# Designing a nanobody against a PspA-associated domain-containing protein

We began with a 120-residue nanobody that sat against its target, a PspA-associated domain-containing protein, using all three binding loops (CDRs) and part of its framework.

The target sequence, possibly a single domain: MIVRIFGDQQYRLDDDRHGPLNELDDAVVTAVERGDQAGYRERFDALLAFVRSNGTPLADDELIGSDVLLPPDDLTFDEAGREFNGEGLVPDPADA

The starting binder: EVQLVESGGGLVQPGGSLRLSCAASGFSVRRLLMAWFRQAPGKEREFVAESNKLGFTVYGASVVGRFTMSRDDSKNTVYLQMNSLRAEDTAVYYCAAYGRDPSYPYTRYWGQGTLVTVSS

Here is the predicted structure of the unmutated complex.
Amino acid sequence: MIVRIFGDQQYRLDDDRHGPLNELDDAVVTAVERGDQAGYRERFDALLAFVRSNGTPLADDELIGSDVLLPPDDLTFDEAGREFNGEGLVPDPADA
Amino acid sequence: EVQLVESGGGLVQPGGSLRLSCAASGFSVRRLLMAWFRQAPGKEREFVAESNKLGFTVYGASVVGRFTMSRDDSKNTVYLQMNSLRAEDTAVYYCAAYGRDPSYPYTRYWGQGTLVTVSS
């Protein structure tokens, strides 16, 4: 699975990381839906940290498409609330 | 059923412009990661552009500054505006969609492709 963080780089994650990634994505959506600004900040930071910690960075010369395109670190709560339509950014598993 | 139908391909001279369209049915383009890929004869499929539902858009290095991807949610369509075309842009261009949507339990769909030929 290929995950890009906008303004950063692409990461290759093992497919068995999809479940944990999806849970983190859902936690961000939940915080936004509840109006929980502090919870959003914490959960979005955790989502990006998970990708960076569990992913292997791809070189820019690999220029491949992403399976997930995540927003930059500085996405504010207000921007997240306007841009999420009650749904996360991580796709369903291929075999789901 | 989910469908992606590309159109707008054709023959264009170097330095010219062309706009590709990808009309979607069975899901909303607003909800998913939408992408453009291309495949030149004898080459592997190459990433061109991708845009997530939040409007963040990334371009391949070979097209950045020349191509612009956009969405029209009212028409359920994504576009690829191609300017300053070169012979090396000759390829079949594919639209792709993937992401989480409660109505569409899938990870990736591809269109059938539209041919762009850049020739003098």

Numbering runs sequentially along each chain, not by an antibody scheme. Every structure and every effect on binding came from computation, not experiment.

The binder's Phe37, Phe47 and Glu50 lay along the target loop at Ile64 to Ser66. In CDR2, Leu54 and Phe56 covered a hydrophobic patch around the target's Pro71. The binder's Arg31, Arg100 and Arg108 paired with acidic target residues. Each new design was made from the best so far, the working design.

(1) Y98V/G99A/Y106F changed CDR3. The binder's Tyr98 had rested on the target's Asp67, Gly99 had grazed its Pro91, and Tyr106 had no steady partner. The result was predicted to bind far more tightly than the start and became the working design. Phe106 nestled among the target's Met1, Asp67, Val68, Val90 and Pro91, while Val98 stayed on its Asp67 and Ala99 reached its Ala94. The binder's Arg31 gained a salt bridge and a backbone hydrogen bond with target Asp92. Losing a hydroxyl plausibly let the ring enter a mostly greasy pocket, though no swap was tested alone.

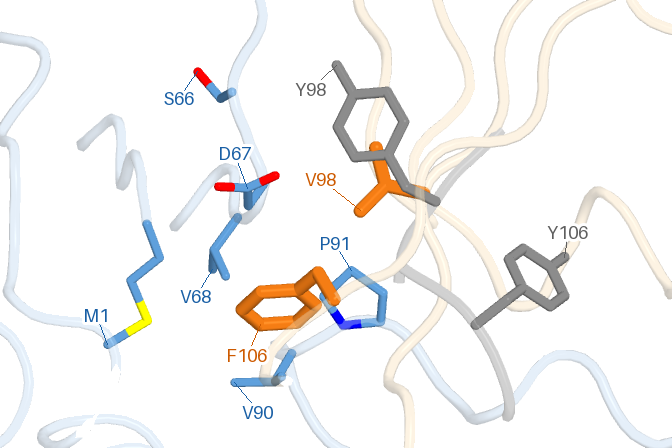
Y106F and Y98V, with the old binder laid onto the new pose, old side chains gray, new ones orange, and target residues including Met1, Asp67, Val68 and Val90 blue. Throughout, dashed lines are the polar contacts of just the one model drawn; the description keeps to bonds found in a majority of the models.

(2) L33A/A99P replaced a leucine lying along the target's Ser66 to Leu69 and the alanine against its Ala94. Judged against the working design, the predicted hold was far looser. No reliable pose emerged, so contacts could not explain it. Removing central packing or stiffening CDR3 with proline might each have been responsible.

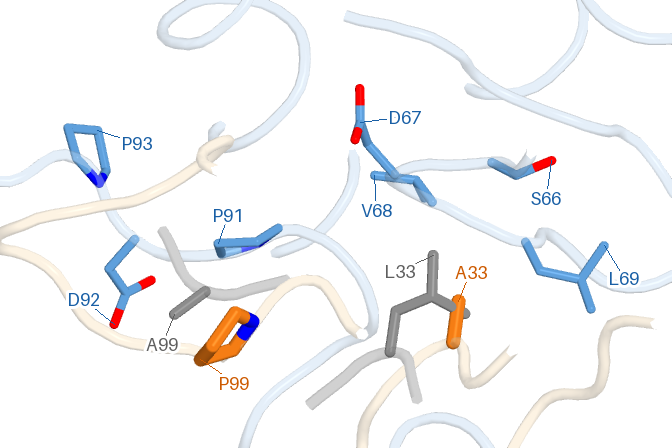
L33A and A99P with target Ser66 to Leu69 and Pro91 to Pro93.

(3) Before L32Y/K53Y, the binder's Leu32 touched the target's Asp92. Lys53 formed a salt bridge with that aspartate and hydrogen-bonded to the target backbone at Gly88 and Val90. Predicted affinity decreased. Tyr32 bonded to the target backbone at Pro93 and Ala94, and Tyr53 at Glu87, but the binder's Arg31 lost its backbone bond. The new bonds apparently did not repay the disruption around target Asp92.

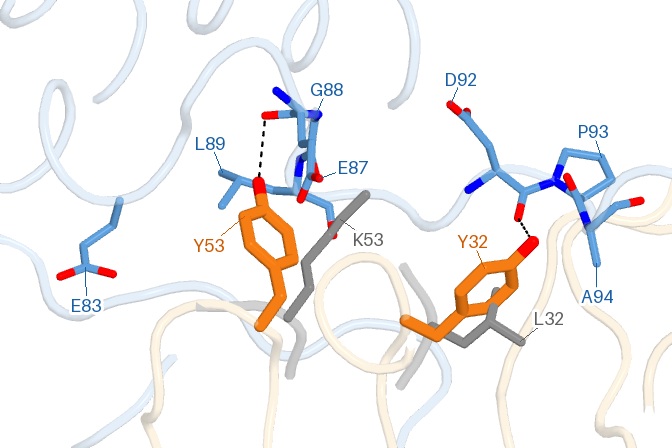
K53Y and L32Y with target Glu87, Asp92, Pro93 and Ala94.

(4) N52Y/V58Y/R108Y introduced three tyrosines. The asparagine had bonded to the target's Leu69 backbone, the valine had covered its Arg4, Phe6 and Leu69, and the arginine had paired with its Asp67. By prediction, these swaps left the binder holding less tightly. Tyr52 reached the target backbone at Gly88 and Val90, while the binder's Lys53 lost its links to target Val90 and Asp92. Tyr108 offered target Asp67 a hydrogen bond but no charge. Displacing the lysine and surrendering that charge may both have hurt.

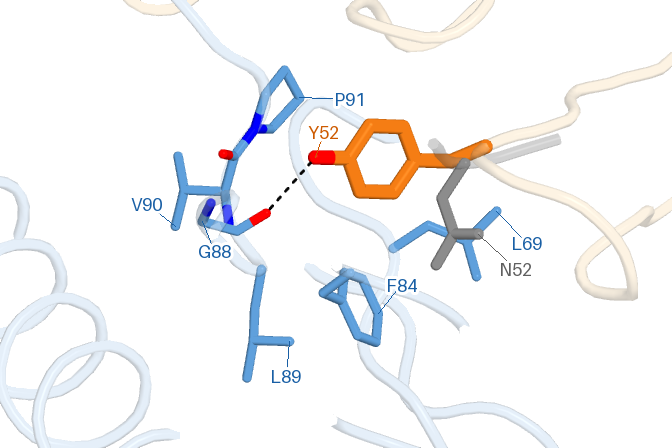
N52Y with target Leu69, Phe84 and Gly88 to Pro91.

(5) E50I/Y109M replaced a glutamate that hydrogen-bonded to the target's Ser66 and paired with its Arg4, along with a tyrosine resting on its Ala94. Computationally, this binder compared very unfavorably with the working design, and it could not be placed with confidence. An isoleucine side chain cannot make the glutamate's polar bonds, which was one plausible cause.

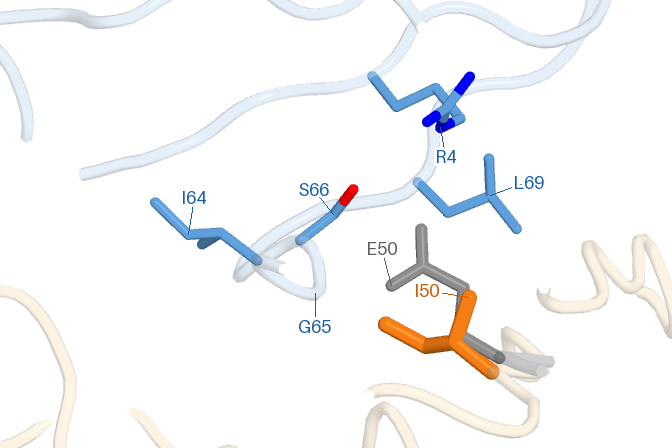
E50I with target Arg4, Gly65 and Ser66.

(6) V58Y/P105G changed the valine over the target's Arg4, Phe6 and Leu69, and a CDR3 proline against its helix residues Asp15 and His18. The computed effect on binding was favorable, and both swaps were carried forward. Tyr58 leaned only on target Arg4, and Gly105 just brushed target His18. These sparser contacts did not explain the gain, though glycine may have let the loop relax beside the binder's Phe106.

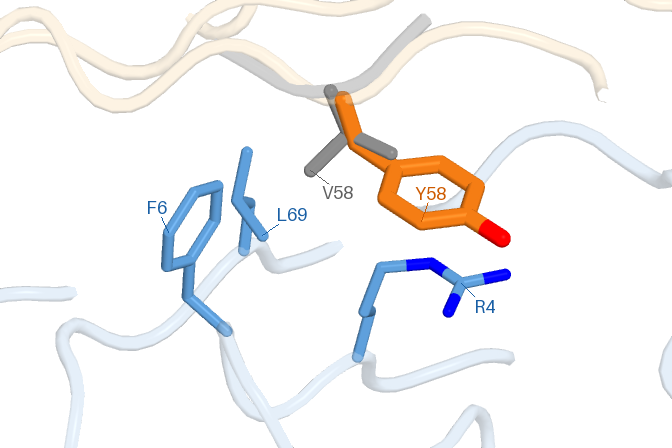
V58Y with target Arg4, Phe6 and Leu69.

(7) S51H/Y104T altered two fringe residues, a serine that skimmed the target's Leu69 and a tyrosine that skimmed its His18. The prediction was a tighter binder, and this became the working design. His51 had no lasting target contact, and Thr104 only grazed the target's Asp15 and His18. The benefit may have been indirect, perhaps through loop shape.

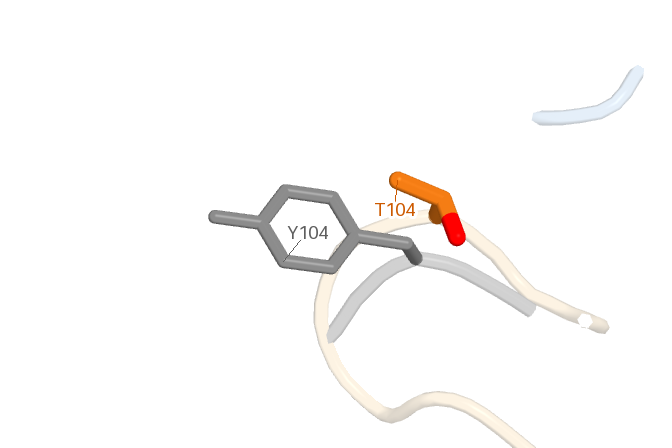
Y104T, with no target residue close enough to be drawn.

(8) F56Y/A99V/R108N changed the ring covering the target's Phe6, Pro71, Pro72 and Leu75, the alanine on its Ala94, and the arginine bonded to its Ser66 and Asp67. Against the working design, the modelled grip was much looser, with no dependable pose. A hydroxyl on a greasy patch, crowding in CDR3 and a lost salt bridge were all candidate causes.

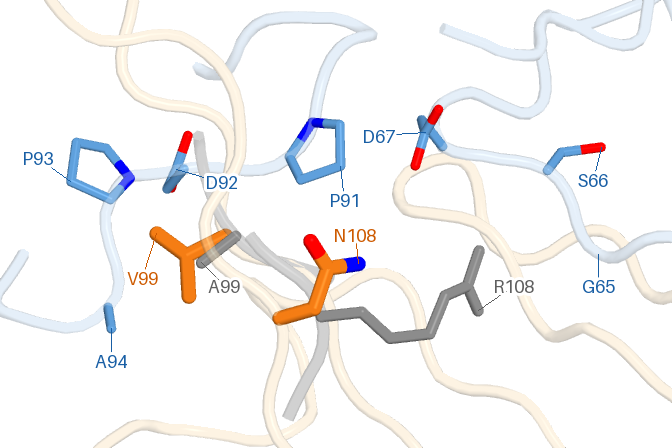
R108N and A99V, laid onto the earlier design's pose, with target Ser66, Asp67 and Pro91 to Ala94.

(9) K53R/F106V/Y109W replaced the lysine paired with the target's Asp92, the phenylalanine in its pocket, and the tyrosine on its Ala94. Expected affinity fell sharply. Arg53 paired with target Glu87 instead, Val106 touched only target Asp67, and Trp109 kept the tyrosine's contact. The binder's Arg31 and Arg100 both lost backbone bonds to target Asp92. An underfilled pocket and a released target loop probably added up.

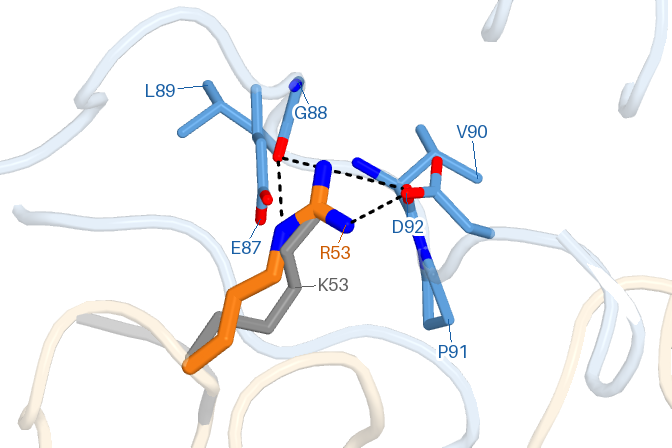
K53R with target Glu87 to Asp92.

(10) R31I/L33F changed CDR1, where the arginine held the target's Asp92 and the leucine lay on its Ser66 to Val68. The swaps were predicted to leave the binder far less tightly bound, and no trustworthy pose was found. With design 2, this suggested that binder position 33 suited a leucine-sized side chain, although a second swap clouded both cases.

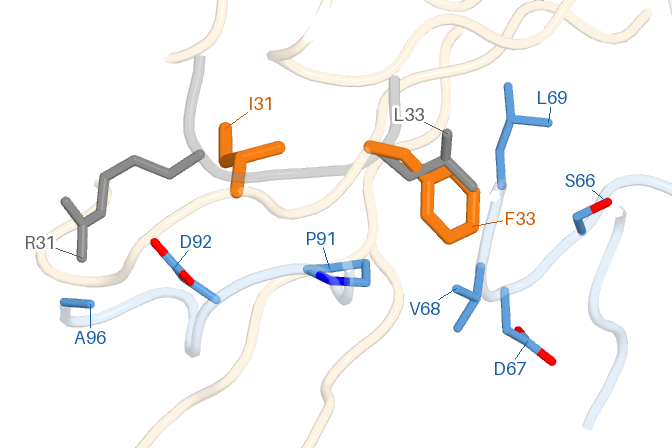
L33F and R31I, laid onto the earlier design's pose, with target Ser66 to Leu69 and Asp92.

(11) P102T/F106G replaced a proline whose backbone bonded to the target's His18, and the ring enclosed by its Met1, Leu21, Asp67, Val68, Val90 and Pro91. Computationally, binding compared unfavorably with the working design. Thr102 kept the backbone bond, while Gly106 made no steady contact, so the emptied pocket was the likelier cause. The loss was milder than with valine in design 9, suggesting that the other swaps there had contributed.

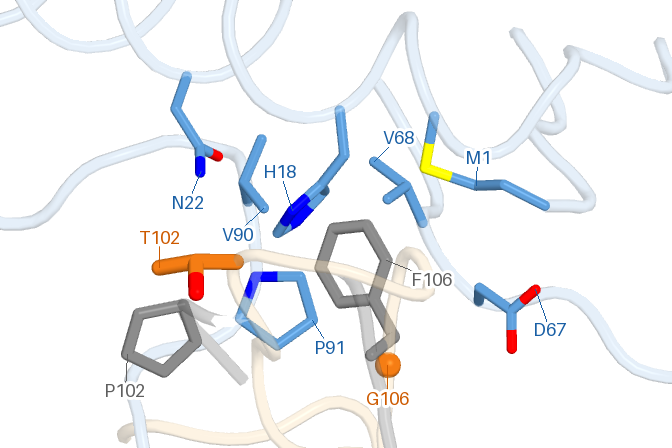
F106G and P102T with target Met1, His18, Val68, Val90 and Pro91.

(12) G26D/F27K/R31G changed two CDR1 residues that hardly reached the target's Ala94, plus the arginine on its Asp92. The computed effect on binding was about nil, and the working design stayed. Gly31 lost the salt bridge but kept the backbone hydrogen bond, and Lys27 paired with target Asp95. Either the backbone bond mattered more than the arginine side chain, or the new salt bridge compensated.

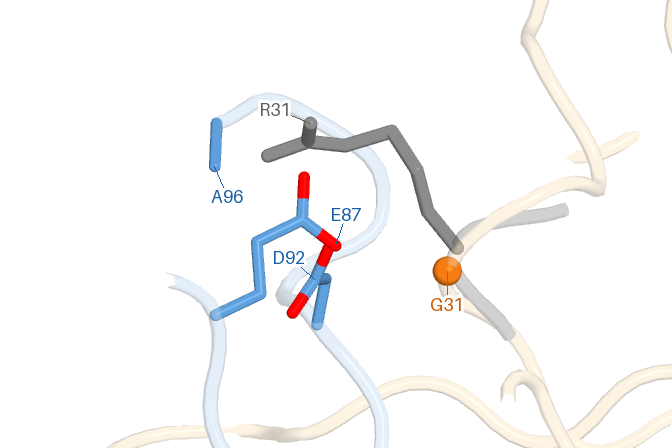
R31G with target Glu87, Asp92 and Ala96.

(13) F27W/E50K/T104M replaced the glutamate bonded to the target's Ser66, a phenylalanine skirting its Ala94, and a threonine skirting its Asp15 and His18. This binder came out far looser in prediction and had no convincing pose. Lysine could not accept the glutamate's hydrogen bonds and might have been repelled by the target's Arg4.

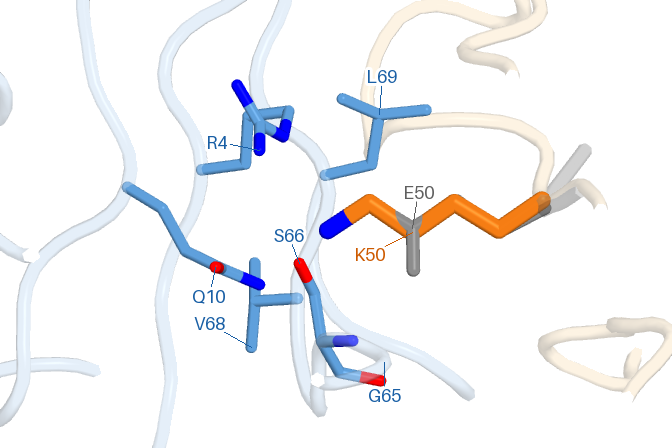
E50K, laid onto the earlier design's pose, with target Arg4, Gly65 and Ser66.

(14) R31Y/V98Y/T104G changed the arginine on the target's Asp92, the valine on its Asp67, and the threonine near its His18. Compared with the working design, the predicted hold was much weaker, and the placement was too uncertain to read. Restoring Tyr98 might have crowded the binder's Phe106, which now also lay against target Asp67, but that remained conjecture.

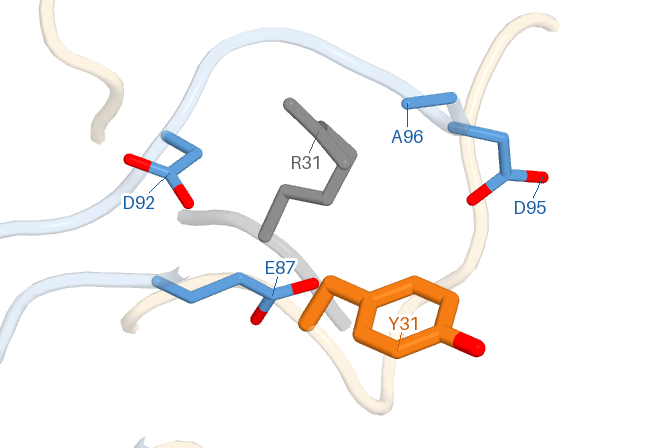
R31Y with target Glu87, Asp92 and Asp95.

(15) T57S/R100Y/G105L replaced a threonine brushing the target's Phe6, an arginine lying on its Asp92 and Pro93 with a backbone bond to the former, and a glycine near its His18. Modelled affinity decreased. Ser57 stayed marginal, Tyr100 moved to the target's His18 and Pro91, and Leu105 met its Asp15. Both binder positions 31 and 100 let go of target Asp92, which probably outweighed the new packing.

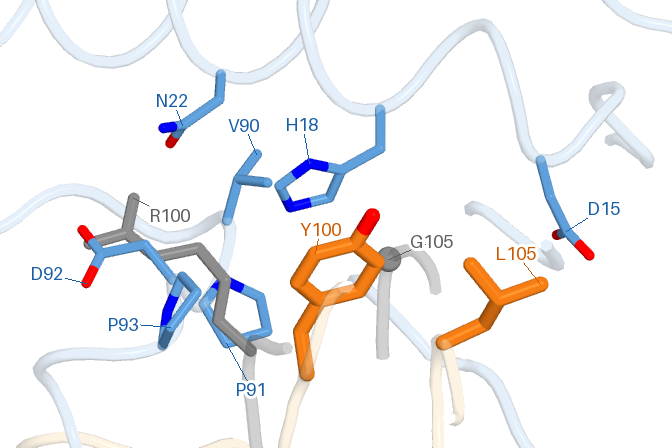
R100Y and G105L with target Asp15, His18, Pro91 and Asp92.

(16) E50Y/G105L changed the glutamate on the target's Ser66 and the glycine beside its His18. These swaps were expected to leave the binder holding far less tightly, and no credible pose emerged. Leu105 had allowed a pose in design 15, whereas no design lacking Glu50 had one, so losing the glutamate was the stronger suspect.

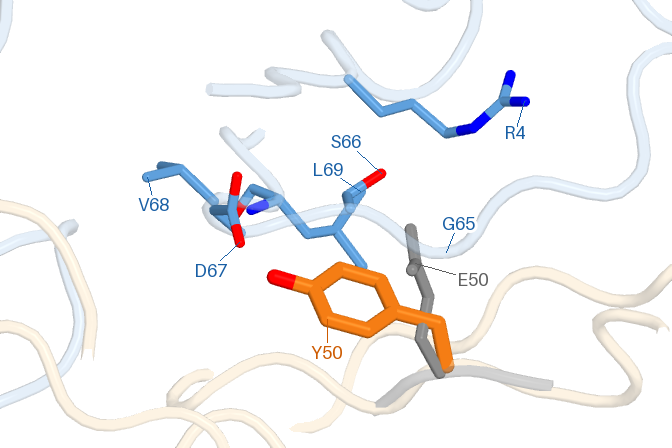
E50Y, laid onto the earlier design's pose, with target Arg4 and Gly65 to Leu69.

The best overall was design 7, carrying S51H/V58Y/Y98V/G99A/Y104T/P105G/Y106F. It had a confidently modelled interface and was predicted to bind far more tightly than the start.

Its sequence: EVQLVESGGGLVQPGGSLRLSCAASGFSVRRLLMAWFRQAPGKEREFVAEHNKLGFTYYGASVVGRFTMSRDDSKNTVYLQMNSLRAEDTAVYYCAAVARDPSTGFTRYWGQGTLVTVSS

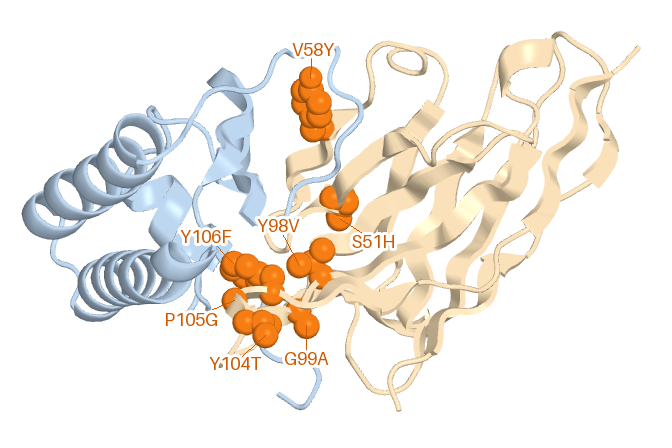
The whole final complex, with the target pale blue, the binder pale orange, and side chains that differ from the start as orange spheres.

So what did this target want? Because swaps always came in groups, the lessons for single positions were inferences. The predictions favored phenylalanine at binder position 106, in the pocket around the target's Val68 and Val90, with small residues at binder positions 98, 99 and 105. They favored keeping the binder's Glu50, Leu33 and Arg108 along the target's Ser66 to Val68, supplying hydrogen bonds, moderate hydrophobic bulk and a positive charge, and its nonpolar Leu54 and Phe56 over target Pro71. They also favored holding target Asp92 with the binder's Lys53 and its backbone at 31 and 100. What they disfavored was replacing the binder's Glu50, resizing its Leu33, shrinking its Phe106, or adding bulky side chains that gained contacts at the expense of the target's Asp92.